Engineer: What surface does this 65-residue minibinder cover on its target, S-adenosylmethionine decarboxylase proenzyme from a Dehalococcoidia bacterium?

The target sequence is MHLAIDGYGADSAKLSDETLVFRFLDEYPNVIGMTKVAAPQVYSYTGKVPDDWGVSGFVIIAESHISVHTFPDKGYLNIDIFSCNDFDISTSLDDVKAAFGVKGEVKTWTMDRSFDHATPREAYAGMVRERVFLSTARGSGDA

The starting binder is GRLSDREAREALFMVFDIVARFPDSEHQLRIAERMAERLIGQSSVHGEAVALHEFIRDLLEELSQ

Structure prediction before any mutation:
């Protein structure tokens, strides 16, 4: 299952707090019955557009991952939970709202990794997948 | 430490997922670029990380248009 969560109206100070994001990723796998493989990694970056900045982080778990992406000036965050096991979606939504101070709308959907390829940018994504696939499928006798 | 082969492949998937989900966000693409660059340094997924890093840089250049 690949669950995407979009939260709006979140607390900007929390969304910009790298330590808070790290602690969420460090602790939340245990809450949903998943086992971390390694410590979380957390990154911050500020783009050139004024409200295009924030924190991203992820933690690898035994069968998949959890990721967090924030846009503090927009009050927006995205959380992806990729798991081969079922987990309680409504409880996870409540946990996310509490952790990040989400006061606005919360949207969820099941995500397919394959997005609609309606634009050249999406076609580039498909091209990179093919290059990565061909690299990992290397065989002897390469001509 | 270093990532195992499976962990490195999962990290590559997360980099690609950023690109697929936030293709219009420079800050997300720059984070994806850094993640891919670190995988290059870990060698077990070098070729794949290089290819993905180059693709992310192409997307970043398109955003500046």
């Amino acid at each position: 299952m690949h669950l995407a969560i979009d939260g709006y109206g979140a607390d900007s100070a929390k969304l910009s707090d790298e330590t808070l994001v790290f602690r969420f990723l460090d602790e939340y796998p245990n809450v949903i019955g998943m086992t971390k493989v390694a410590a979380p990694q957390v990154y911050s970056y500020t783009g050139k557009v004024p409200d295009d900045w924030g924190v991203s982080g992820f933690v690898i778990i035994a069968e998949s991952h959890i990721s967090v992406h924030t846009f503090p000036d927009k009050g927006y965050l995205n959380i992806d939970i990729f798991s081969c096991n079922d987990f309680d979606i409504s409880t996870s939504l409540d946990d996310v709202k509490a952790a990040f101070g989400v006061k606005g709308e919360v949207k969820t959907w099941t995500m397919d990794r394959s997005f609609d390829h309606a634009t050249p940018r999406e076609a580039y994504a498909g091209m990179v997948r093919e290059r990565v696939f061909l690299s990992t499928a290397r065989g002897s006798g390469d001509a | 430490g270093r990532l195992s082969d499976r962990e490195a492949r999962e990290a590559l998937f997360m980099v690609f997922d950023i690109v697929a989900r936030f293709p219009d966000s420079e800050h997300q693409l720059r984070i994806a670029e850094r993640m891919a660059e670190r995988l290059i340094g870990q060698s077990s997924v070098h070729g794949e990380a290089v290819a993905l890093h180059e693709f992310i840089r192409d997307l970043l250049e398109e955003l500046s248009q």

Analyst: It covers a sheet rich in aromatic side chains, along with neighbouring loops and a helix. The binder's first two helices and their connecting loop make most of the contacts. All structures and outcomes here are computed, not measured.

Engineer: What does Glu10→Leu + Ser25→His do? Glu10, in helix 1, touches target Ser64 and hydrogen-bonds to His65. Ser25, in the loop, bonds to target Asp52 and touches Phe71.

Analyst: The pair is expected to hurt, and no reliable binding pose emerges. Leucine cannot make glutamate's hydrogen bond and histidine may crowd the loop, so either could be responsible.

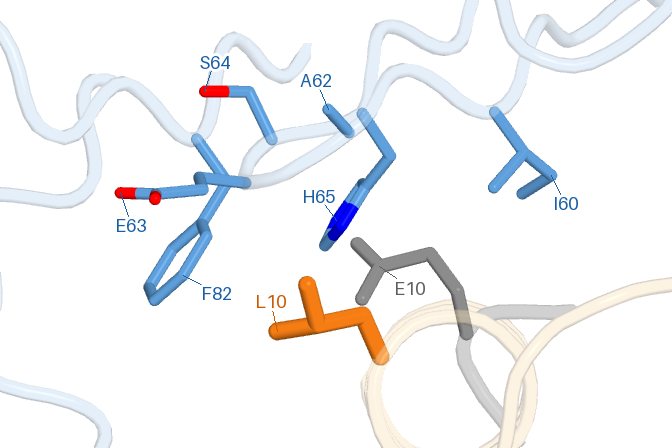
Glu10→Leu near target Ser64 and His65, with the old side chain gray, the new one orange and target residues blue. Throughout, dashed lines are the polar contacts of just the one model drawn; the text follows the consensus of the predictions, so the two can differ.

Engineer: And Phe13→Asp? That helix 1 ring rests against target His65 and Phe82.

Analyst: It is expected to make little difference. Aspartate finds no lasting partner, which suggests the ring's packing is dispensable.

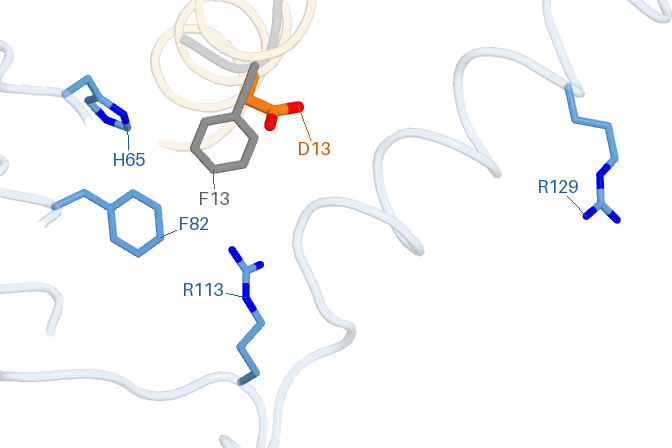
Phe13→Asp with target His65, Phe82 and Arg113.

Engineer: What about Ser64→Asp in binder helix 3, where the serine has no consistent target contact?

Analyst: That is expected to help, and it enters the working design. Aspartate forms a salt bridge with target Lys48, probably giving helix 3 an extra tether.

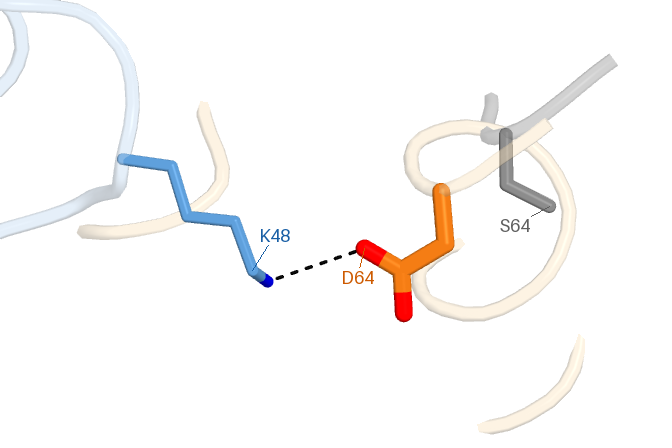
Ser64→Asp beside target Lys48.

Engineer: How does Glu7→Gln + Glu10→Pro + Asp64→Asn fare? Glu7 touches target Val37 and Ile60, Glu10 meets Ile60, Ser64 and His65, and Asp64 pairs with Lys48.

Analyst: This variant is expected to hurt, leaving its placement uncertain. Proline could disrupt helix 1, but three negative charges also disappear, so the cause is unresolved.

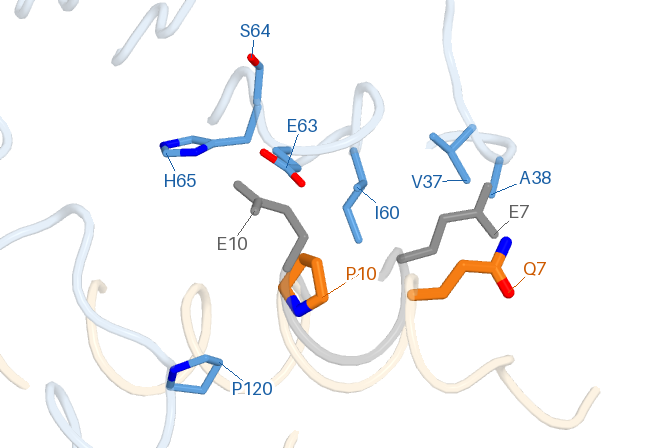
Glu7→Gln + Glu10→Pro near target Val37, Ile60 and His65.

Engineer: Take Phe22→Ile + Arg38→His. The loop's Phe22 lies against target His69, Phe71, Tyr76 and Asn78, while Arg38 in helix 2 hydrogen-bonds to Gln41 and Tyr43.

Analyst: They are expected to hurt badly, with no dependable pose. Branched isoleucine may fit poorly among those rings, and histidine lacks arginine's reach.

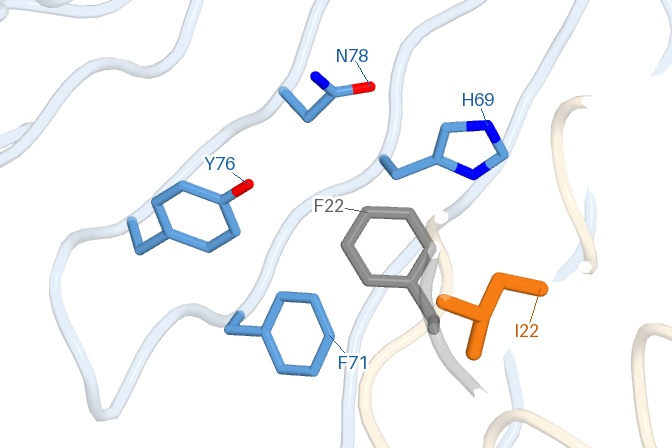
Phe22→Ile, overlaid on the earlier pose, with target His69, Phe71, Tyr76 and Asn78.

Engineer: What happens with His27→Tyr, early in helix 2? Histidine nestles among target Tyr45, Thr46, Asp52, Trp53, Gly54 and Phe71, bonding to Asp52 and the Trp53 and Thr70 backbones.

Analyst: It is expected to help greatly and joins the working design. Tyrosine keeps most of that packing and hydrogen-bonds to target Ser56 and the Val55 and Thr70 backbones. Its longer side chain seems to fill the pocket while bringing a hydroxyl to polar partners.

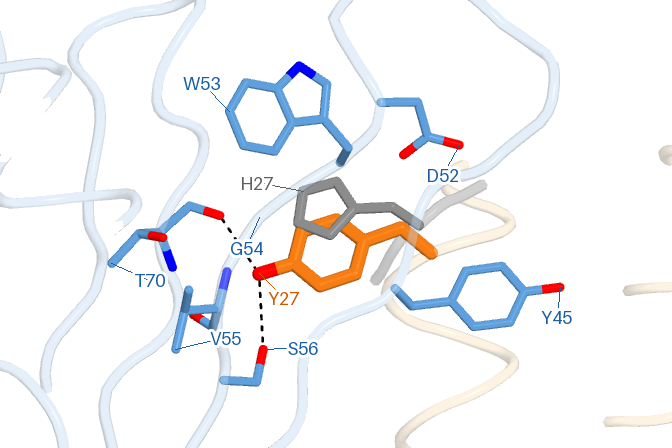
His27→Tyr among target Tyr45, Trp53, Val55, Ser56 and Thr70.

Engineer: And Arg38→Gln? The arginine now only grazes target Gln41 and Tyr43.

Analyst: No real change is expected. Glutamine brushes the same pair, so positive charge appears unnecessary here.

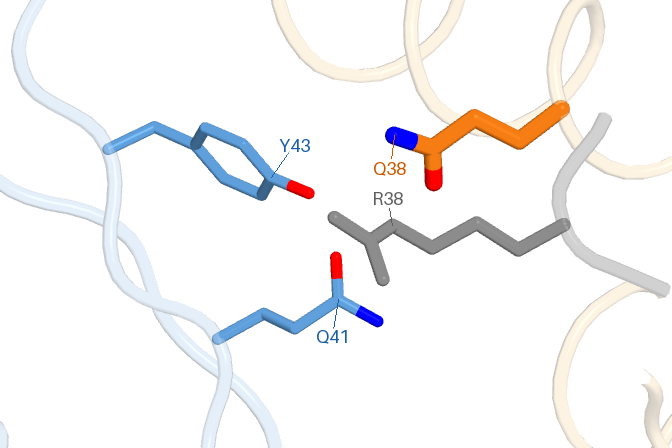
Arg38→Gln beside target Gln41 and Tyr43.

Engineer: What about Asp64→Asn alone, at the salt bridge to target Lys48?

Analyst: It is expected to be neutral, and aspartate stays. Asparagine hydrogen-bonds to the same lysine, suggesting that a polar contact suffices without a full charge.

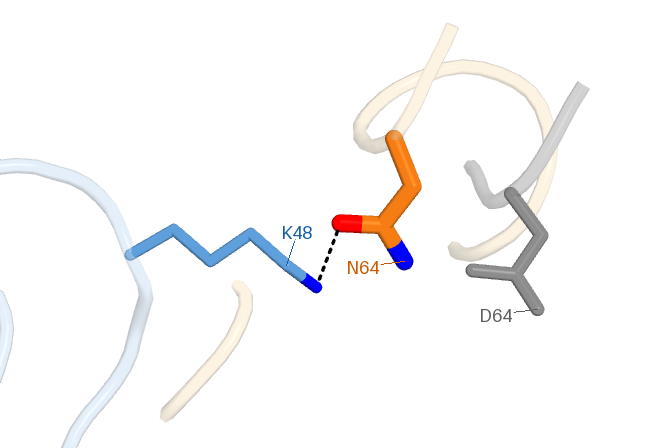
Asp64→Asn beside target Lys48.

Engineer: Consider Asp17→Pro + Ile18→Val + Ile31→Val. In helix 1, Asp17 sits near target Asp80 and Ile18 touches His69. Ile31, in helix 2, meets target Tyr43 and Ser56.

Analyst: Together they are expected to hurt. Both valines keep those partners and proline touches target Phe82, so the contacts don't explain it. A proline within the helix may distort it.

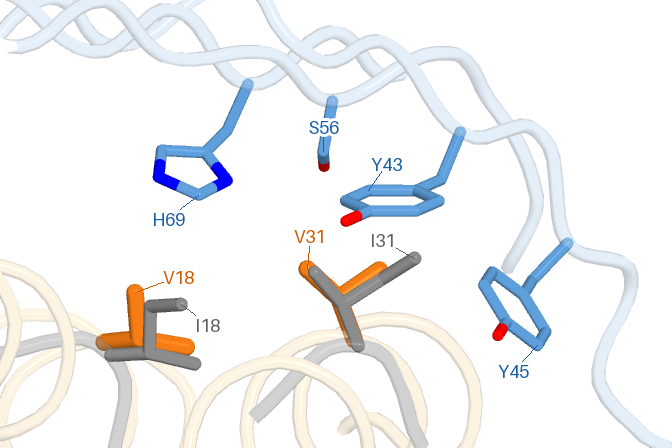
Ile18→Val + Ile31→Val with target Tyr43, Ser56 and His69.

Engineer: How about Leu52→Val + Phe55→Glu in binder helix 3? Leu52 has no regular target partner, while Phe55 leans on target Tyr124.

Analyst: The design is expected to fare about the same. Neither new side chain holds a target contact, so that ring pairing looks peripheral.

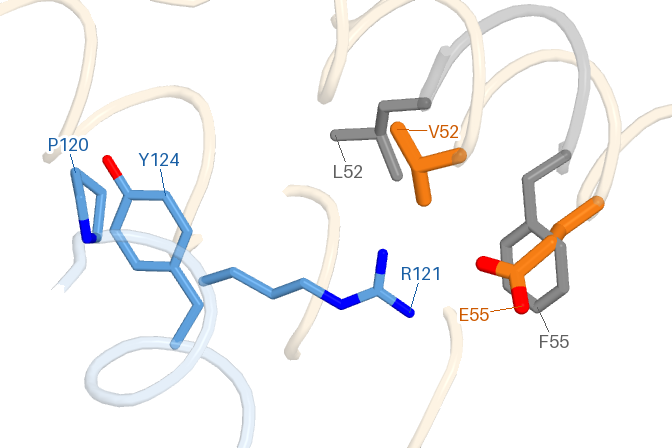
Leu52→Val + Phe55→Glu, with target Pro120, Arg121 and Tyr124.

Engineer: What of Leu3→Val + Glu26→Ala + Arg38→Gln? Leu3, near the binder's N-terminus, touches target Ile60. Glu26, opening helix 2, engages Tyr45, Gly47, Lys48 and Asp52, and Arg38 skims Gln41 and Tyr43.

Analyst: These swaps are expected to hurt. Valine loses Ile60, and alanine retains only a backbone bond to Asp52, giving up a salt bridge to Lys48. Since Arg38→Gln alone is neutral, those losses are the likelier causes.

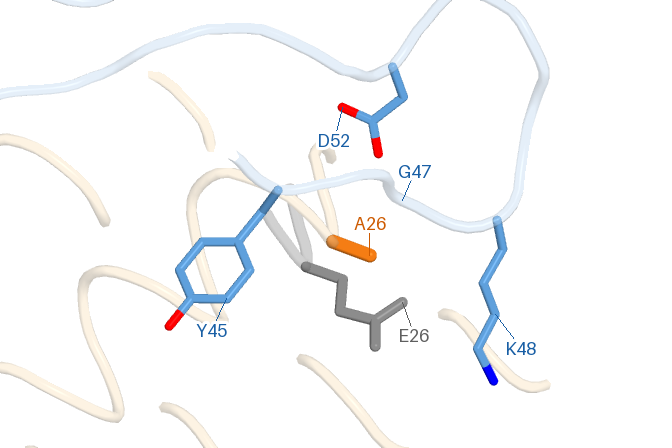
Glu26→Ala with target Tyr45, Gly47, Lys48 and Asp52.

Engineer: And Ala11→Val + Asp17→Ser in helix 1? Ala11 scarcely reaches target Ile60, and Asp17 lies near the like-charged Asp80.

Analyst: This pair is expected to help, so the working design takes both. Valine and serine only graze those same neighbours. Removing charge repulsion without putting proline in the helix is a plausible reason, though valine may contribute too.

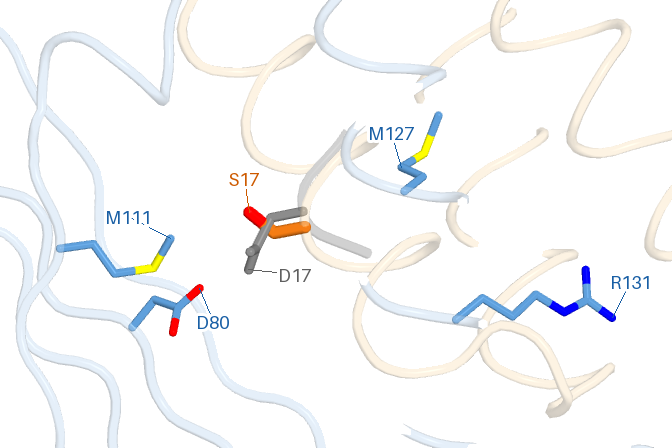
Asp17→Ser near target Asp80, Met111 and Met127.

Engineer: What does Phe13→Tyr + Tyr27→His do? Phe13 now touches target His2 and His65, and Tyr27 occupies the pocket by Trp53, bonding to Val55, Ser56 and Thr70.

Analyst: It is expected to hurt. Tyr13 meets target His65, Phe82, Arg113 and Tyr124, but histidine loses the Val55 and Ser56 bonds. Given the earlier gain from His27→Tyr alone, the reversal probably dominates.

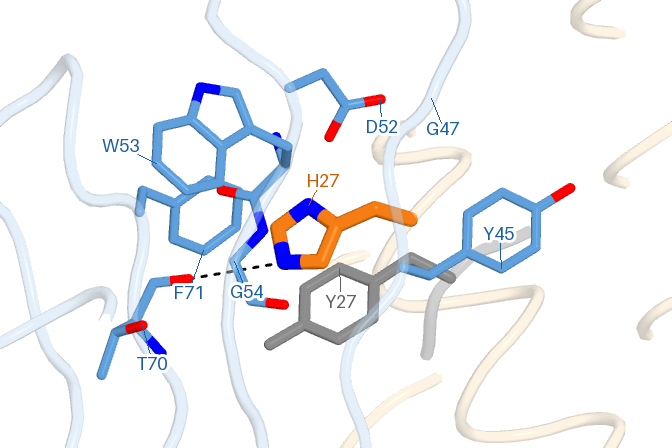
Tyr27→His among target Tyr45, Asp52, Trp53 and Phe71.

Engineer: How does Phe16→Lys fare? This helix 1 ring lies on target Ala123 and Met127.

Analyst: It is expected to change little. Lysine touches target Phe115 and hydrogen-bonds to the backbones of Phe115, Asp116 and Ala118, perhaps offsetting the lost packing.

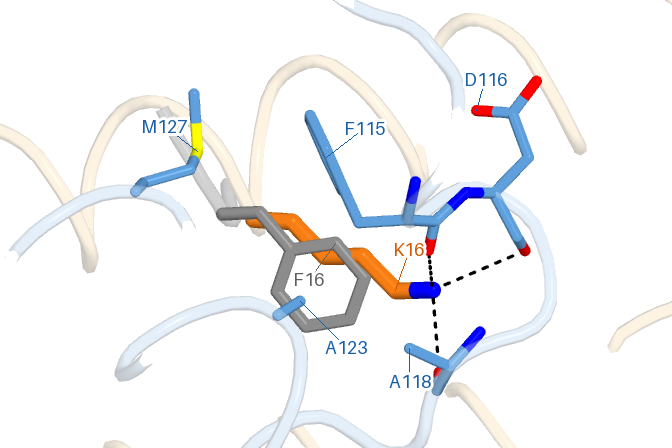
Phe16→Lys with target Phe115, Asp116, Ala118 and Met127.

Engineer: And Tyr27→Arg, where the ring sits among target Tyr45, Trp53 and Phe71?

Analyst: That swap is expected to hurt severely, and no trustworthy pose remains. A flexible, charged side chain probably suits this aromatic pocket poorly.

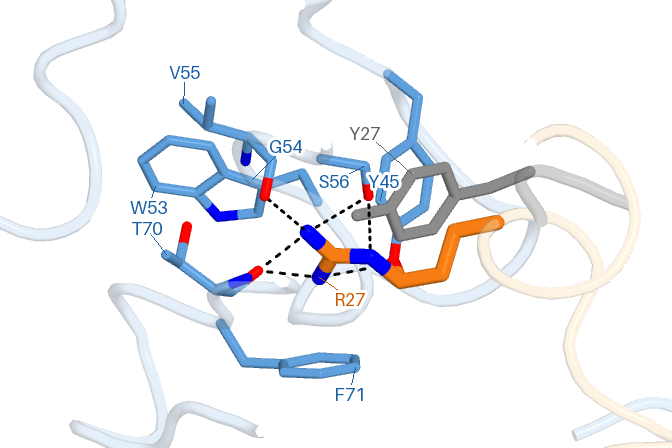
Tyr27→Arg with target Tyr45, Trp53, Ser56 and Phe71.

Engineer: What about Tyr27→Leu + Gln28→Thr? Beside Tyr27's pocket, Gln28 hydrogen-bonds to target Ser56 and His69 and touches Phe71.

Analyst: They are expected to hurt a great deal, with no clear docking position. Leucine lacks both ring and hydroxyl, and threonine may be too short for glutamine's bonds. Their effects cannot be separated.

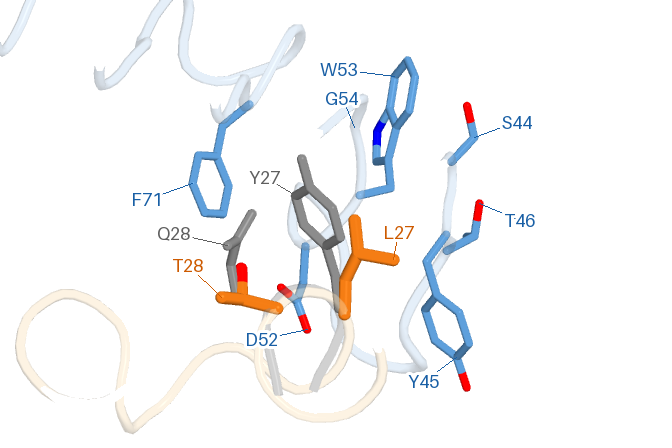
Tyr27→Leu + Gln28→Thr, overlaid on the earlier pose, with target Tyr45, Trp53 and Phe71.

Engineer: Take Pro23→Glu + Phe55→Tyr. The loop proline brushes target Arg131, and the binder's Phe55 rests on target Tyr124.

Analyst: The effect is expected to be negligible. Neither replacement keeps a target contact, while binder Phe16 and Ala20 now touch Tyr124, possibly compensating.

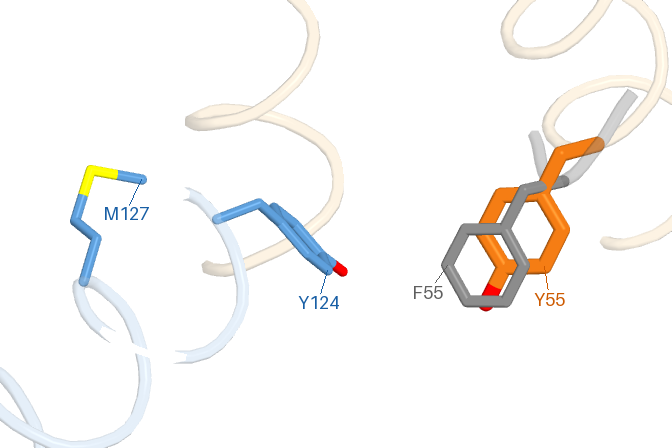
Phe55→Tyr with target Tyr124 and Met127.

Engineer: And Phe22→Tyr + Ile31→Val + Arg38→Gln? Phe22 touches target His69, Phe71, Tyr76 and Asn78, Ile31 meets Tyr43 and Ser56, and Arg38 bonds to Gln41.

Analyst: The combination is expected to help, and all three are kept. Tyr22 packs against target Phe71 and Tyr76 and hydrogen-bonds to the latter. Val31 adds a contact with target Tyr45, and Gln38 bonds to both Gln41 and Tyr43. The added polar contacts may explain the gain, but no single swap can be credited.

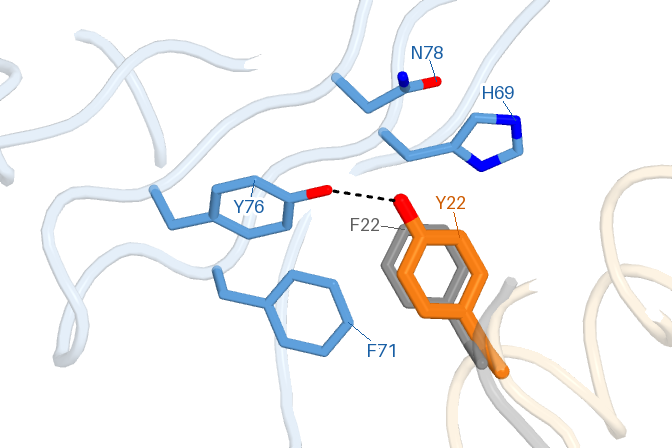
Phe22→Tyr with target His69, Phe71, Tyr76 and Asn78.

Engineer: Which design comes out best overall?

Analyst: The one carrying Ala11→Val + Asp17→Ser + Phe22→Tyr + His27→Tyr + Ile31→Val + Arg38→Gln + Ser64→Asp. It is predicted to be far better than the start, with a confidently modelled interface.

Its sequence is GRLSDREAREVLFMVFSIVARYPDSEYQLRVAERMAEQLIGQSSVHGEAVALHEFIRDLLEELDQ

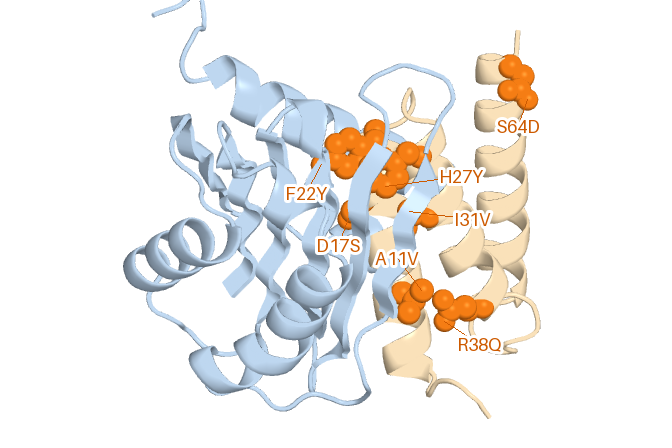
The final complex, with the target pale blue, the binder pale orange and side chains changed from the start as orange spheres.

Engineer: So what does this target want from a binder?

Analyst: Above all, the predictions favor tyrosine at binder position 27, with its ring among target Tyr45, Trp53 and Phe71 and hydrogen bonds to Ser56 and the nearby backbone. With less certainty, because these positions change only in combinations, they favor an aromatic ring at 22, glutamine at 28, glutamate at 10 and 26, and a small uncharged residue at 17, beside target Asp80.

Binder Met14, Val31 and Met35 supply nonpolar packing across target Tyr43 and Phe58. Aspartate or asparagine at binder position 64 reaches target Lys48, while binder positions 13, 16, 38 and 55 look more tolerant. The predictions argue against arginine or histidine at 27, and suggest avoiding prolines within helix 1 and swaps that strip polar contacts around the connecting loop.